Mutating a nanobody against a Sneathiella Hpt domain-containing protein

The binder covers a helical surface of the target, a Sneathiella Hpt domain-containing protein, where a hydrophobic patch lies beside a stretch rich in acids and amides. Every structure and outcome here is computed, with nothing measured at the bench.

Target sequence: MSENDHVPLGDIAFLDHIATNASPAAARALLESVPGAIFEELEKISNALVAKDSVALKSACHSLRGACYSIQATRLAETARQMEEIATDLTLAQDYLDYLQNVGAETVDWWTEFLDGGRYLEASEP

Starting nanobody: DVQLVESGGGSVQAGGSLRLSCAASGKNFNFWLMGWFRQAPGKEREGVAAGRGYGSKTYYADSVKGRFTVSLDNAENTVYLQMNSLKPEDTALYYCAADRKGTRRPLRVSSYDYWGQGTQVTVSS

Here is the predicted structure of the unmutated complex.
């Protein structure tokens, strides 16, 4: 296993492009759904390890990988790919879990700071 | 269900230090956003500091940056607030709070669904 600290958490230019080319409310709603989705997939990965279910683990890692690449969350995508590759070795996967969860939390925090710092997003919140 | 229990409050002279602890029972708070809030008499509750058990990002109110440090221990399900260089205006009832989903704003009262009962911090001149 290798650390992916050299891989970016995300792509600011990509996020700026989305925020600029959609209405502020639509862009905010879309981008705000991402943190919850990331945590849901990480919970599935953790649950699969608790259940010792290599098939569920591999499937959850594959889903997280694909979702993260589609939004340019490249560090988390690469980390999920690496865990997918070791999913049949549950001891090794368990050892890698803390790193994956750290990258997930870093990604969500990075994403949330973009949302809070955006000049073109709506100021009001529900 | 989640219970949050604060401890470590007390009285200290200005310039002193205190360390608050908040123990969470019932569940691991891996991705939860954990926050410290304070309420002085006659004032509204305000965010002080927040963080998670995973990741490296921590959040602080401007009035406490450089003096207060939040940290989390996943193994003990405990969040800490180290308070240094305390001032009389830091006198307040301090609360621990949790956002179980971890997706909301870190220093907003409305982001948090679970609250402790509070621990008093009194800073005398």
């Amino acid at each position: 296993m290798s650390e992916n600290d050299h891989v970016p958490l995300g792509d600011i230019a990509f996020l700026d492009h989305i925020a600029t080319n959609a209405s502020p409310a639509a862009a905010r709603a879309l981008l705000e759904s991402v943190p919850g989705a990331i945590f849901e997939e990480l919970e599935k990965i953790s649950n699969a390890l608790v259940a010792k279910d290599s098939v569920a683990l591999k499937s959850a890692c594959h889903s997280l990988r694909g979702a993260c690449y589609s939004i340019q969350a490249t560090r988390l995508a690469e980390t999920a790919r690496q865990m997918e590759e070791i999913a049949t070795d549950l001891t090794l996967a368990q050892d890698y879990l803390d790193y994956l969860q750290n990258v997930g939390a870093e990604t969500v925090d990075w994403w949330t700071e973009f949302l809070d710092g955006g000049r073109y997003l709506e100021a009001s919140e529900p | 269900d989640v219970q949050l229990v604060e401890s470590g409050g007390g009285s200290v002279q200005a310039g002193g230090s205190l360390r608050l602890s908040c123990a969470a029972s019932g569940k691991n708070f891996n991705f939860w956003l954990m926050g410290w809030f304070r309420q002085a008499p006659g004032k509204e509750r305000e965010g002080v500091a927040a963080g998670r058990g995973y990741g490296s990002k921590t959040y602080y109110a401007d009035s406490v940056k450089g003096r207060f440090t939040v940290s989390l221990d996943n193994a003990e399900n405990t969040v800490y607030l180290q308070m240094n260089s305390l001032k009389p205006e830091d006198t307040a009832l301090y609360y621990c709070a949790a956002d179980r989903k971890g997706t909301r704003r870190p220093l907003r009262v409305s982001s948090y669904d679970y609250w402790g009962q509070g621990t008093q911090v009194t800073v005398s001149s």

Numbering runs sequentially along each chain, with no antibody scheme. The binder's CDR1 supplies Phe31, CDR2 the contacts from Arg52 to Tyr59, and CDR3 the loop around Thr103 and Arg105. Each candidate carries binder mutations and is compared with the parent sequence, the best design so far.

Q: Is the binder predicted to be worse after p.Ser56Asn and p.Lys101Gly?

A: Yes, far worse. Ser56 hydrogen-bonds to target Glu106, which the longer asparagine only brushes, and binder Tyr59 loses its bond to target Asp109. Position 101 grazes target Phe39 either way, so the serine's loss may matter more.

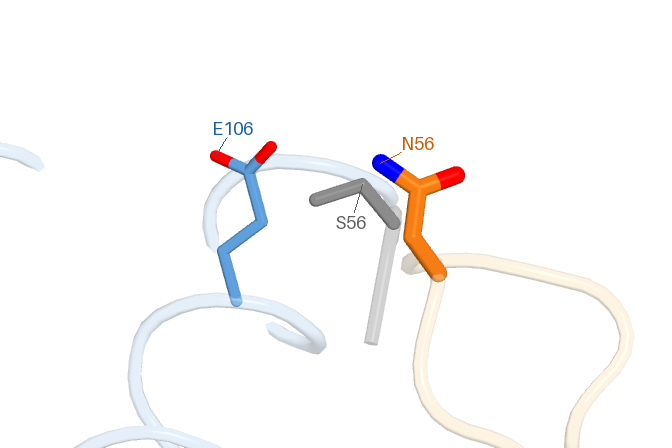
p.Ser56Asn beside target Glu106, with the old side chain gray, the new one orange and target residues blue. Throughout, dashed lines are the polar contacts of just the one model drawn; the text counts only contacts that most of the models share.

Q: Imagine a candidate differing only by p.Phe31Tyr and p.Thr103Asn. How would its affinity compare?

A: Predicted affinity is much lower. Phe31 rests against target Phe39, Leu42, Gln101 and Ala105; tyrosine gains a hydrogen bond to that glutamine but loses Ala105. Asn103 trades threonine's packing on target Pro35 and Phe39 for a bond to the target's Glu32 backbone. Polar bonds seem poor substitutes for hydrophobic contact here.

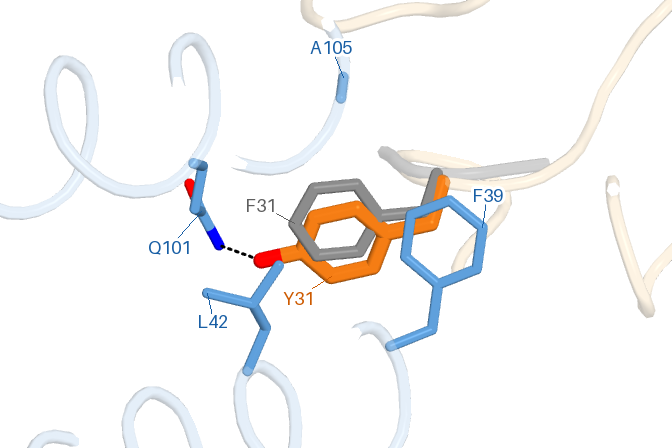
p.Phe31Tyr with target Phe39, Leu42, Gln101 and Ala105.

Q: What is the binding outcome of p.Phe31Gly with p.Tyr54His?

A: Predicted binding is severely impaired, and no reliable pose emerges. Glycine removes the ring from the hydrophobic patch, while the shorter histidine may miss Tyr54's hydrogen bonds to target Asp98 and Gln101.

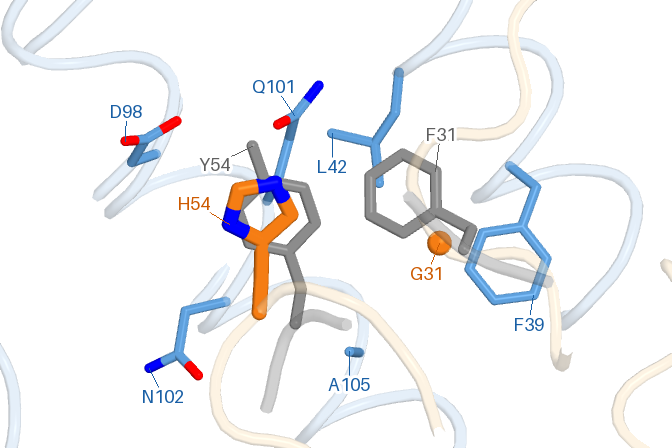
p.Tyr54His and p.Phe31Gly with target Phe39, Leu42, Asp98, Gln101 and Asn102.

Q: Do p.Tyr54Arg and p.Lys101Gln improve binding?

A: Yes, the prediction improves. Arg54 keeps tyrosine's packing on target Asp98, Gln101 and Asn102 and its bond to the glutamine, and now forms a salt bridge with Asp98. That charge pairing is the likelier cause, since binder position 101 still only skims target Phe39. Both mutations enter the parent sequence.

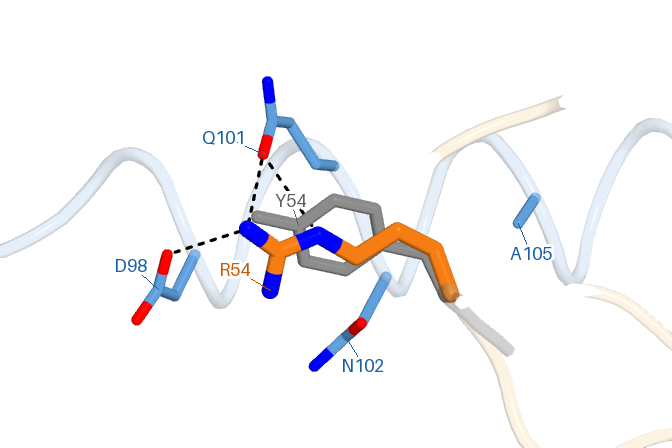
p.Tyr54Arg with target Asp98, Gln101, Asn102 and Ala105.

Q: Are p.Gly102Ala and p.Thr103Val likely to hurt the interaction?

A: Yes, badly, by prediction. Valine resembles threonine in shape, yet loses target Phe39 and only brushes Pro35, while Ala102 grazes target Thr112. Binder Arg105 also loses its salt bridge to target Asp116, suggesting that CDR3 sits differently.

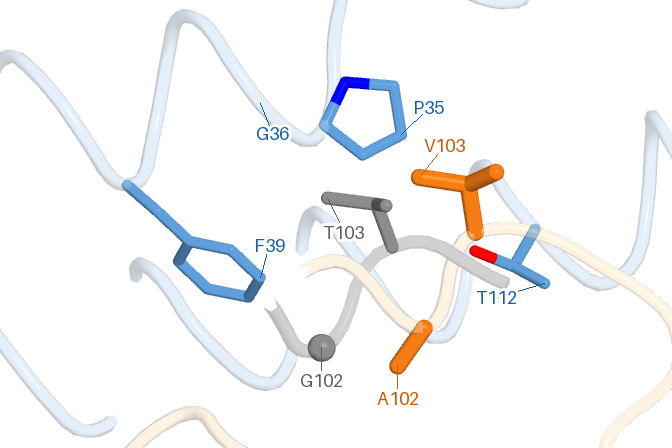
p.Thr103Val and p.Gly102Ala with target Pro35, Gly36, Phe39 and Thr112.

Q: Is the binder worse after p.Phe31Tyr and p.Thr103Ile?

A: Yes, it is predicted to bind far worse, without a dependable pose. Both original residues lean on target Phe39, and the larger replacements may fit poorly there.

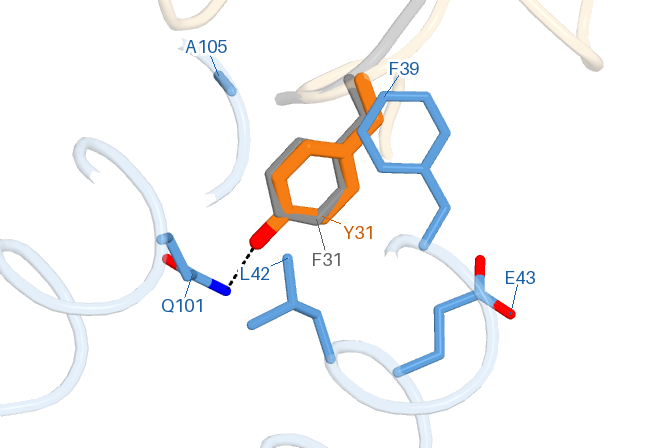
p.Phe31Tyr with target Phe39, Leu42, Glu43, Gln101 and Ala105.

Q: How would affinity compare with p.Ser56Asp and p.Pro106Tyr?

A: Expected affinity is much lower. Asp56 replaces serine's hydrogen bonds to target Glu106 with a nearby like charge, which probably repels it. Neighboring binder Gly55 loses its backbone bond to target Asn102. Neither proline nor tyrosine at binder position 106 makes much contact.

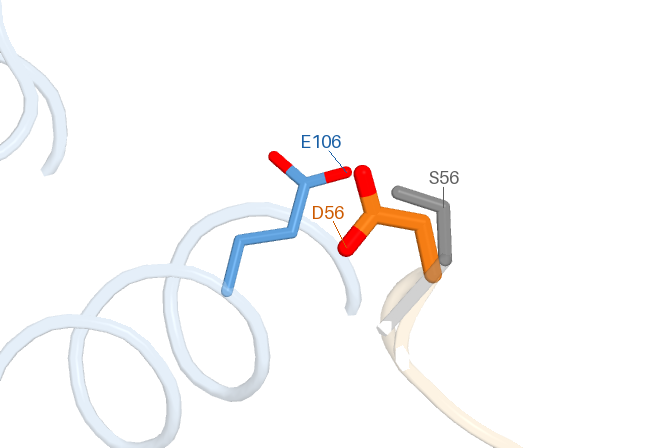
p.Ser56Asp beside target Glu106.

Q: What outcome follows p.Lys57Leu and p.Gly102Asp?

A: Modelled binding is greatly impaired. Leucine still lies against target Asp109 and Glu113 but cannot keep lysine's salt bridge to Glu113, and Asp102 finds no steady partner. The binder shifts, breaking its Gly55 and Ser56 bonds to target Asn102 and Glu106. Losing positive charge and adding negative charge plausibly suits this acidic surface poorly.

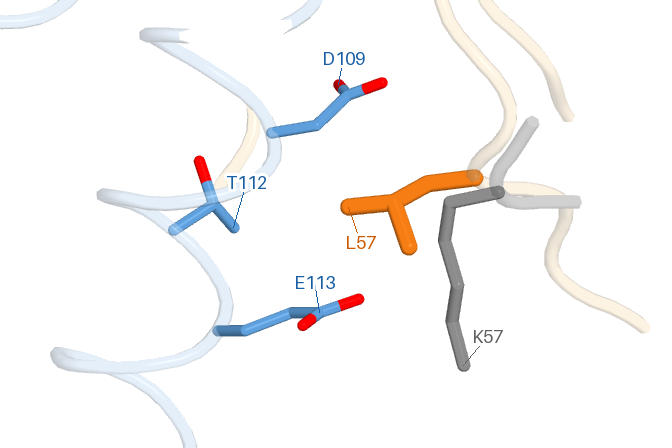
p.Lys57Leu with target Asp109, Thr112 and Glu113, the old binder overlaid on the new pose.

Q: Do p.Ser56Gly and p.Gly102Ser improve binding?

A: No, the prediction is far worse, and the binder's placement becomes uncertain. Gly56 lacks the hydroxyl that bonds to target Glu106. Gly102 has little contact to lose, but its flexibility may help shape CDR3.

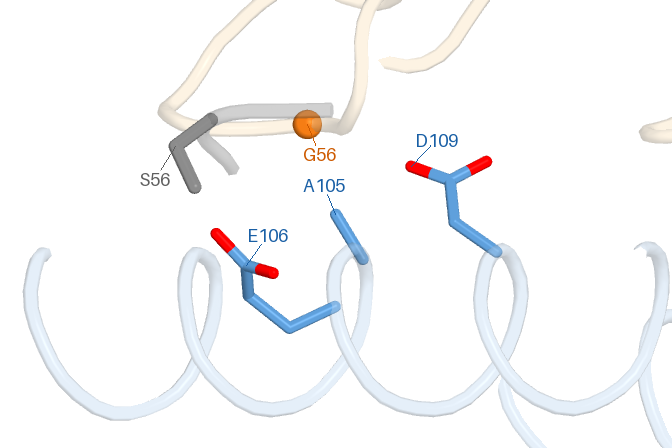
p.Ser56Gly with target Ala105, Glu106 and Asp109, the candidate overlaid on the parent's pose.

Q: Could p.Phe31Trp and p.Gly55Asn hurt the interaction?

A: Yes, the predicted harm is large, leaving no trustworthy pose. Tryptophan may crowd the patch at target Phe39 and Leu42, and a side chain at position 55 could disturb the backbone bond to target Asn102.

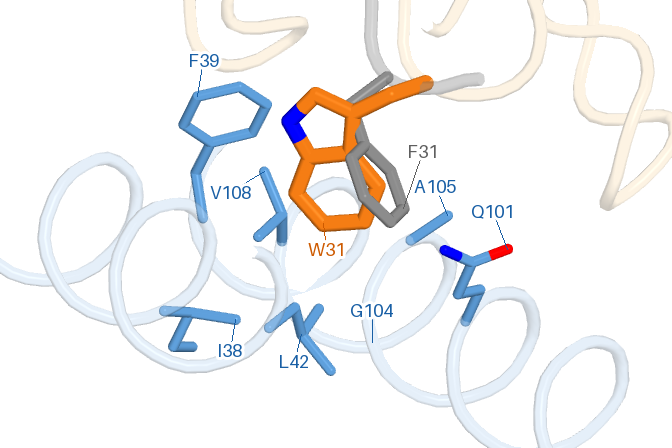
p.Phe31Trp with target Ile38, Phe39, Leu42, Gln101, Ala105 and Val108.

Q: Is the binder worse after p.Phe31Lys and p.Arg54Lys?

A: Yes, predicted binding is much worse, with no convincing pose. Lys54 retains a positive charge for target Asp98, whereas Lys31 brings one to a largely hydrophobic site, making it the stronger suspect.

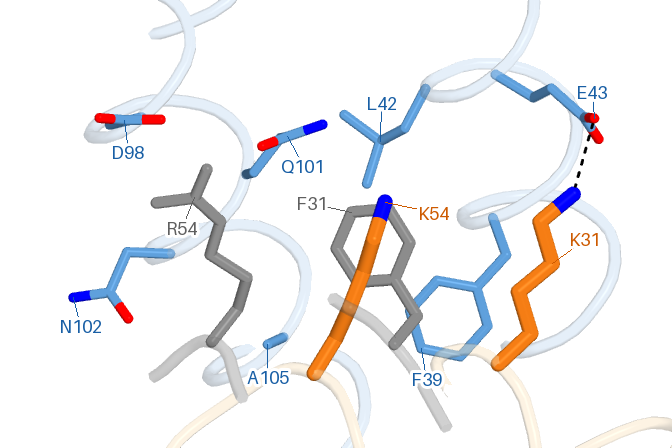
p.Arg54Lys and p.Phe31Lys with target Phe39, Leu42, Asp98, Gln101 and Asn102.

Q: Imagine the parent sequence with p.Arg54Lys and p.Lys57His. How would affinity compare?

A: Predicted affinity is higher. Lys54 keeps the salt bridge to target Asp98 and the bond to target Gln101, though it no longer packs against Asn102. His57 exchanges the salt bridge with target Glu113 for a hydrogen bond, and binder Tyr59 gains packing on target Thr112 and Glu113. This snugger fit may explain the gain, though neither mutation is isolated. Both join the parent sequence.

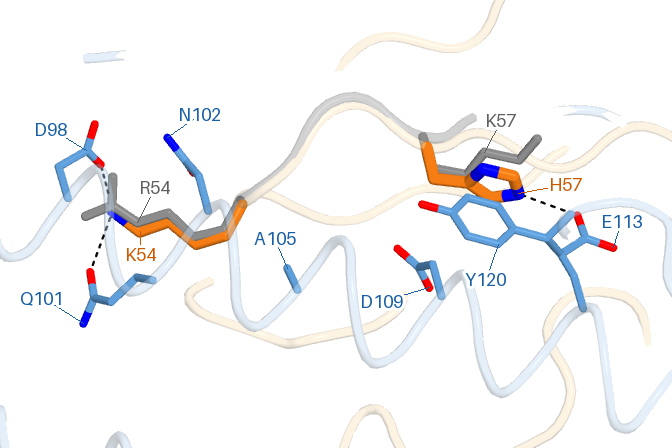
p.Arg54Lys and p.Lys57His with target Asp98, Gln101, Asn102, Asp109 and Glu113.

Q: How does binding fare with p.Gly102Asn and p.Pro106Ser?

A: It is predicted to be strongly impaired. The new asparagine packs against target Phe39, while Ser106, like proline, makes only slight contact. However, the binder moves: its Arg104 gains salt bridges but nears target Arg28, and its Tyr59 loses packing on target Asp109 and Thr112. Glycine and proline may both maintain the loop's shape.

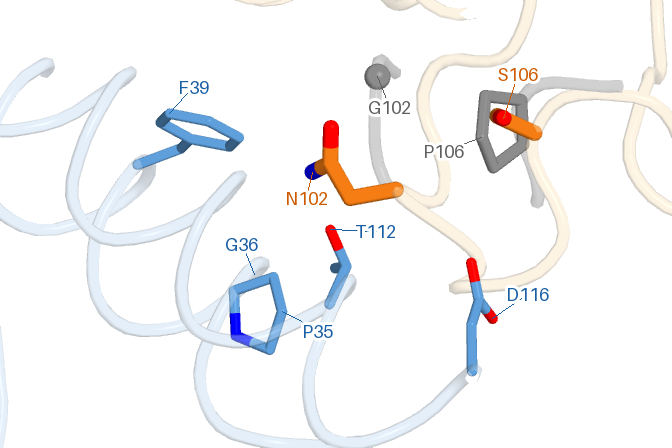
p.Gly102Asn and p.Pro106Ser with target Pro35, Gly36, Phe39, Thr112 and Asp116.

Q: Do p.Phe31Tyr and p.Gly102Leu improve binding?

A: No, modelled binding is far worse and the pose is unresolved. An added hydroxyl and a bulky leucine both arrive near target Phe39, and either could disrupt the fit.

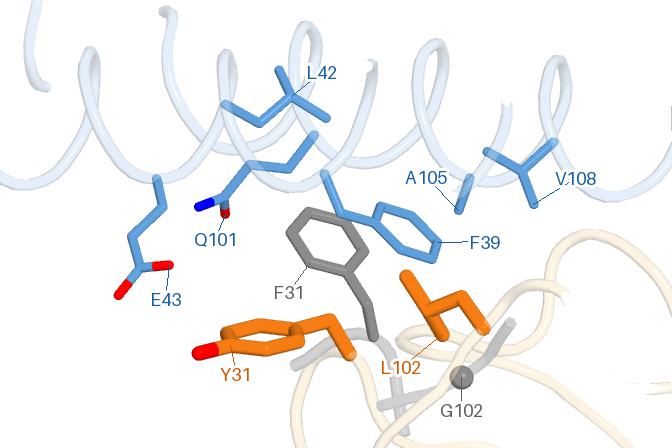
p.Phe31Tyr and p.Gly102Leu with target Phe39, Leu42, Gln101, Ala105 and Val108, the candidate overlaid on the parent's pose.

Q: Are p.Phe31Asp and p.Arg105Leu likely to hurt the interaction?

A: Yes, heavily, according to a prediction that yields no reliable pose. Aspartate puts a charge where the ring meets the hydrophobic patch, and leucine cannot reproduce Arg105's salt bridge to target Asp116.

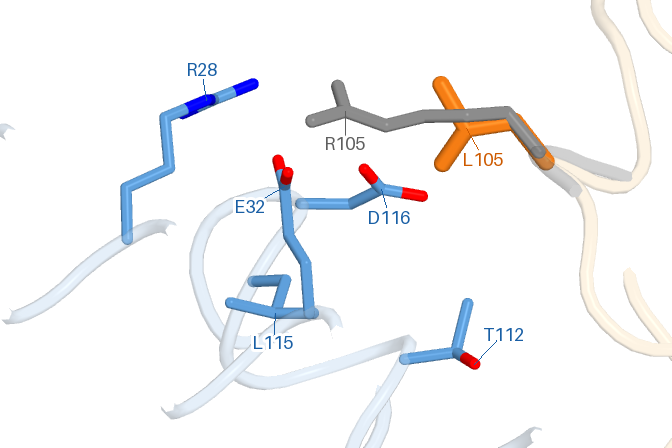
p.Arg105Leu with target Arg28, Glu32, Thr112, Leu115 and Asp116, the candidate overlaid on the parent's pose.

Q: Is the binder worse after p.Lys54Ser and p.Tyr59His?

A: Yes, far worse in prediction, with its position left in doubt. Serine lacks lysine's reach and charge for target Asp98. Histidine may be too short to match Tyr59's bond to target Asp109 and its packing on Thr112 and Glu113.

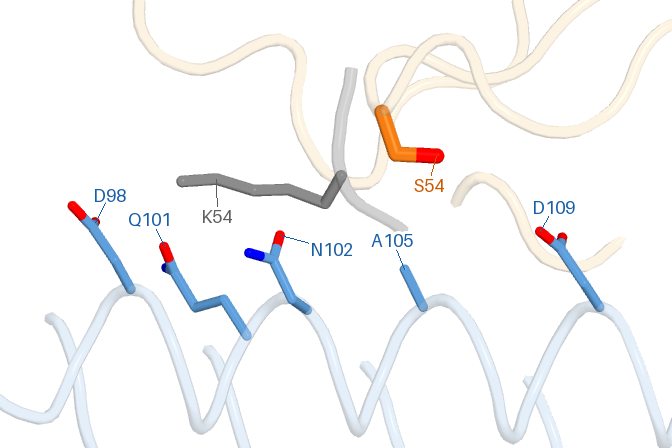
p.Lys54Ser with target Asp98, Gln101, Asn102, Ala105 and Asp109.

Q: How would affinity compare with p.Phe31Thr and p.Arg52Val?

A: Computed affinity is much lower, and no credible pose appears. Threonine offers less surface for the hydrophobic patch. Valine cannot make Arg52's salt bridge to target Asp109 and probably loses its packing on target Phe39.

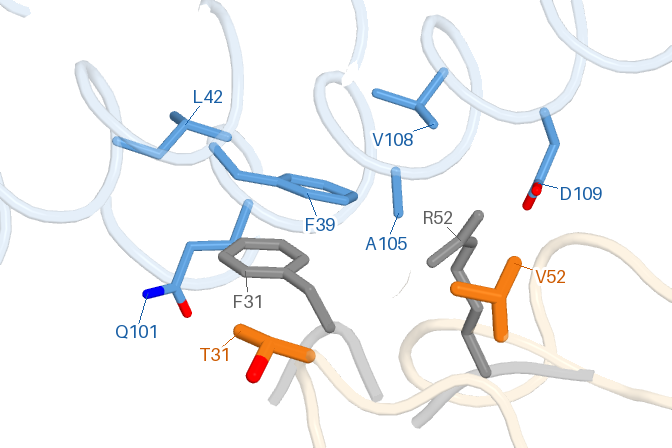
p.Arg52Val and p.Phe31Thr with target Phe39, Leu42, Ala105 and Asp109, the candidate overlaid on the parent's pose.

Q: What is the binding outcome of p.Ser56Gly with p.His57Lys?

A: Predicted binding is sharply impaired. Lys57 restores the salt bridge to target Glu113, but Gly56 loses the bonds to target Glu106, and binder Tyr59 leaves target Thr112. Earlier parents tolerate Lys57, so the missing serine seems the larger problem.

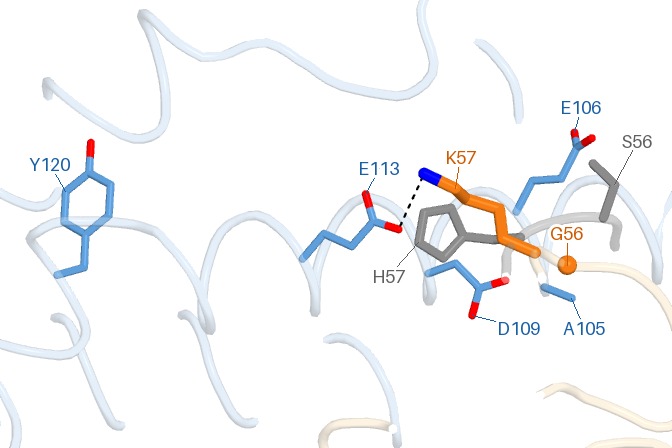
p.His57Lys and p.Ser56Gly with target Ala105, Glu106, Asp109, Glu113 and Tyr120.

The best design overall differs from the start by p.Tyr54Lys, p.Lys57His and p.Lys101Gln, and its interface is predicted with moderate confidence.

Best sequence: DVQLVESGGGSVQAGGSLRLSCAASGKNFNFWLMGWFRQAPGKEREGVAAGRGKGSHTYYADSVKGRFTVSLDNAENTVYLQMNSLKPEDTALYYCAADRQGTRRPLRVSSYDYWGQGTQVTVSS

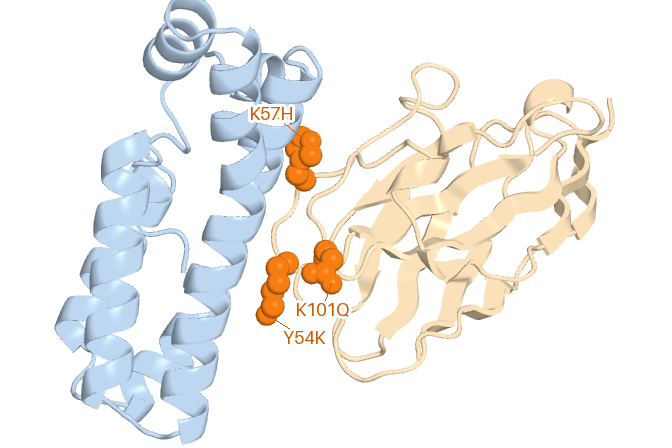
The whole complex, with the target pale blue, the binder pale orange and side chains that differ from the start as orange spheres.

The predictions favor binder Phe31 and Thr103 on the hydrophobic patch around target Phe39. For the acidic stretch they favor long, positive side chains: binder Arg52 facing target Asp109, lysine or arginine at 54 facing Asp98, and Arg105 facing Asp116. Hydrogen bonds complete the interface, from binder Gly55 to target Asn102, Ser56 to Glu106, His57 to Glu113 and Tyr59 to Asp109.

They disfavor resizing Phe31 or making it polar, replacing Ser56 or Thr103, adding a side chain at Gly102, and bringing negative charge toward the target's acids. Because mutations always come in pairs, each positional preference remains an inference.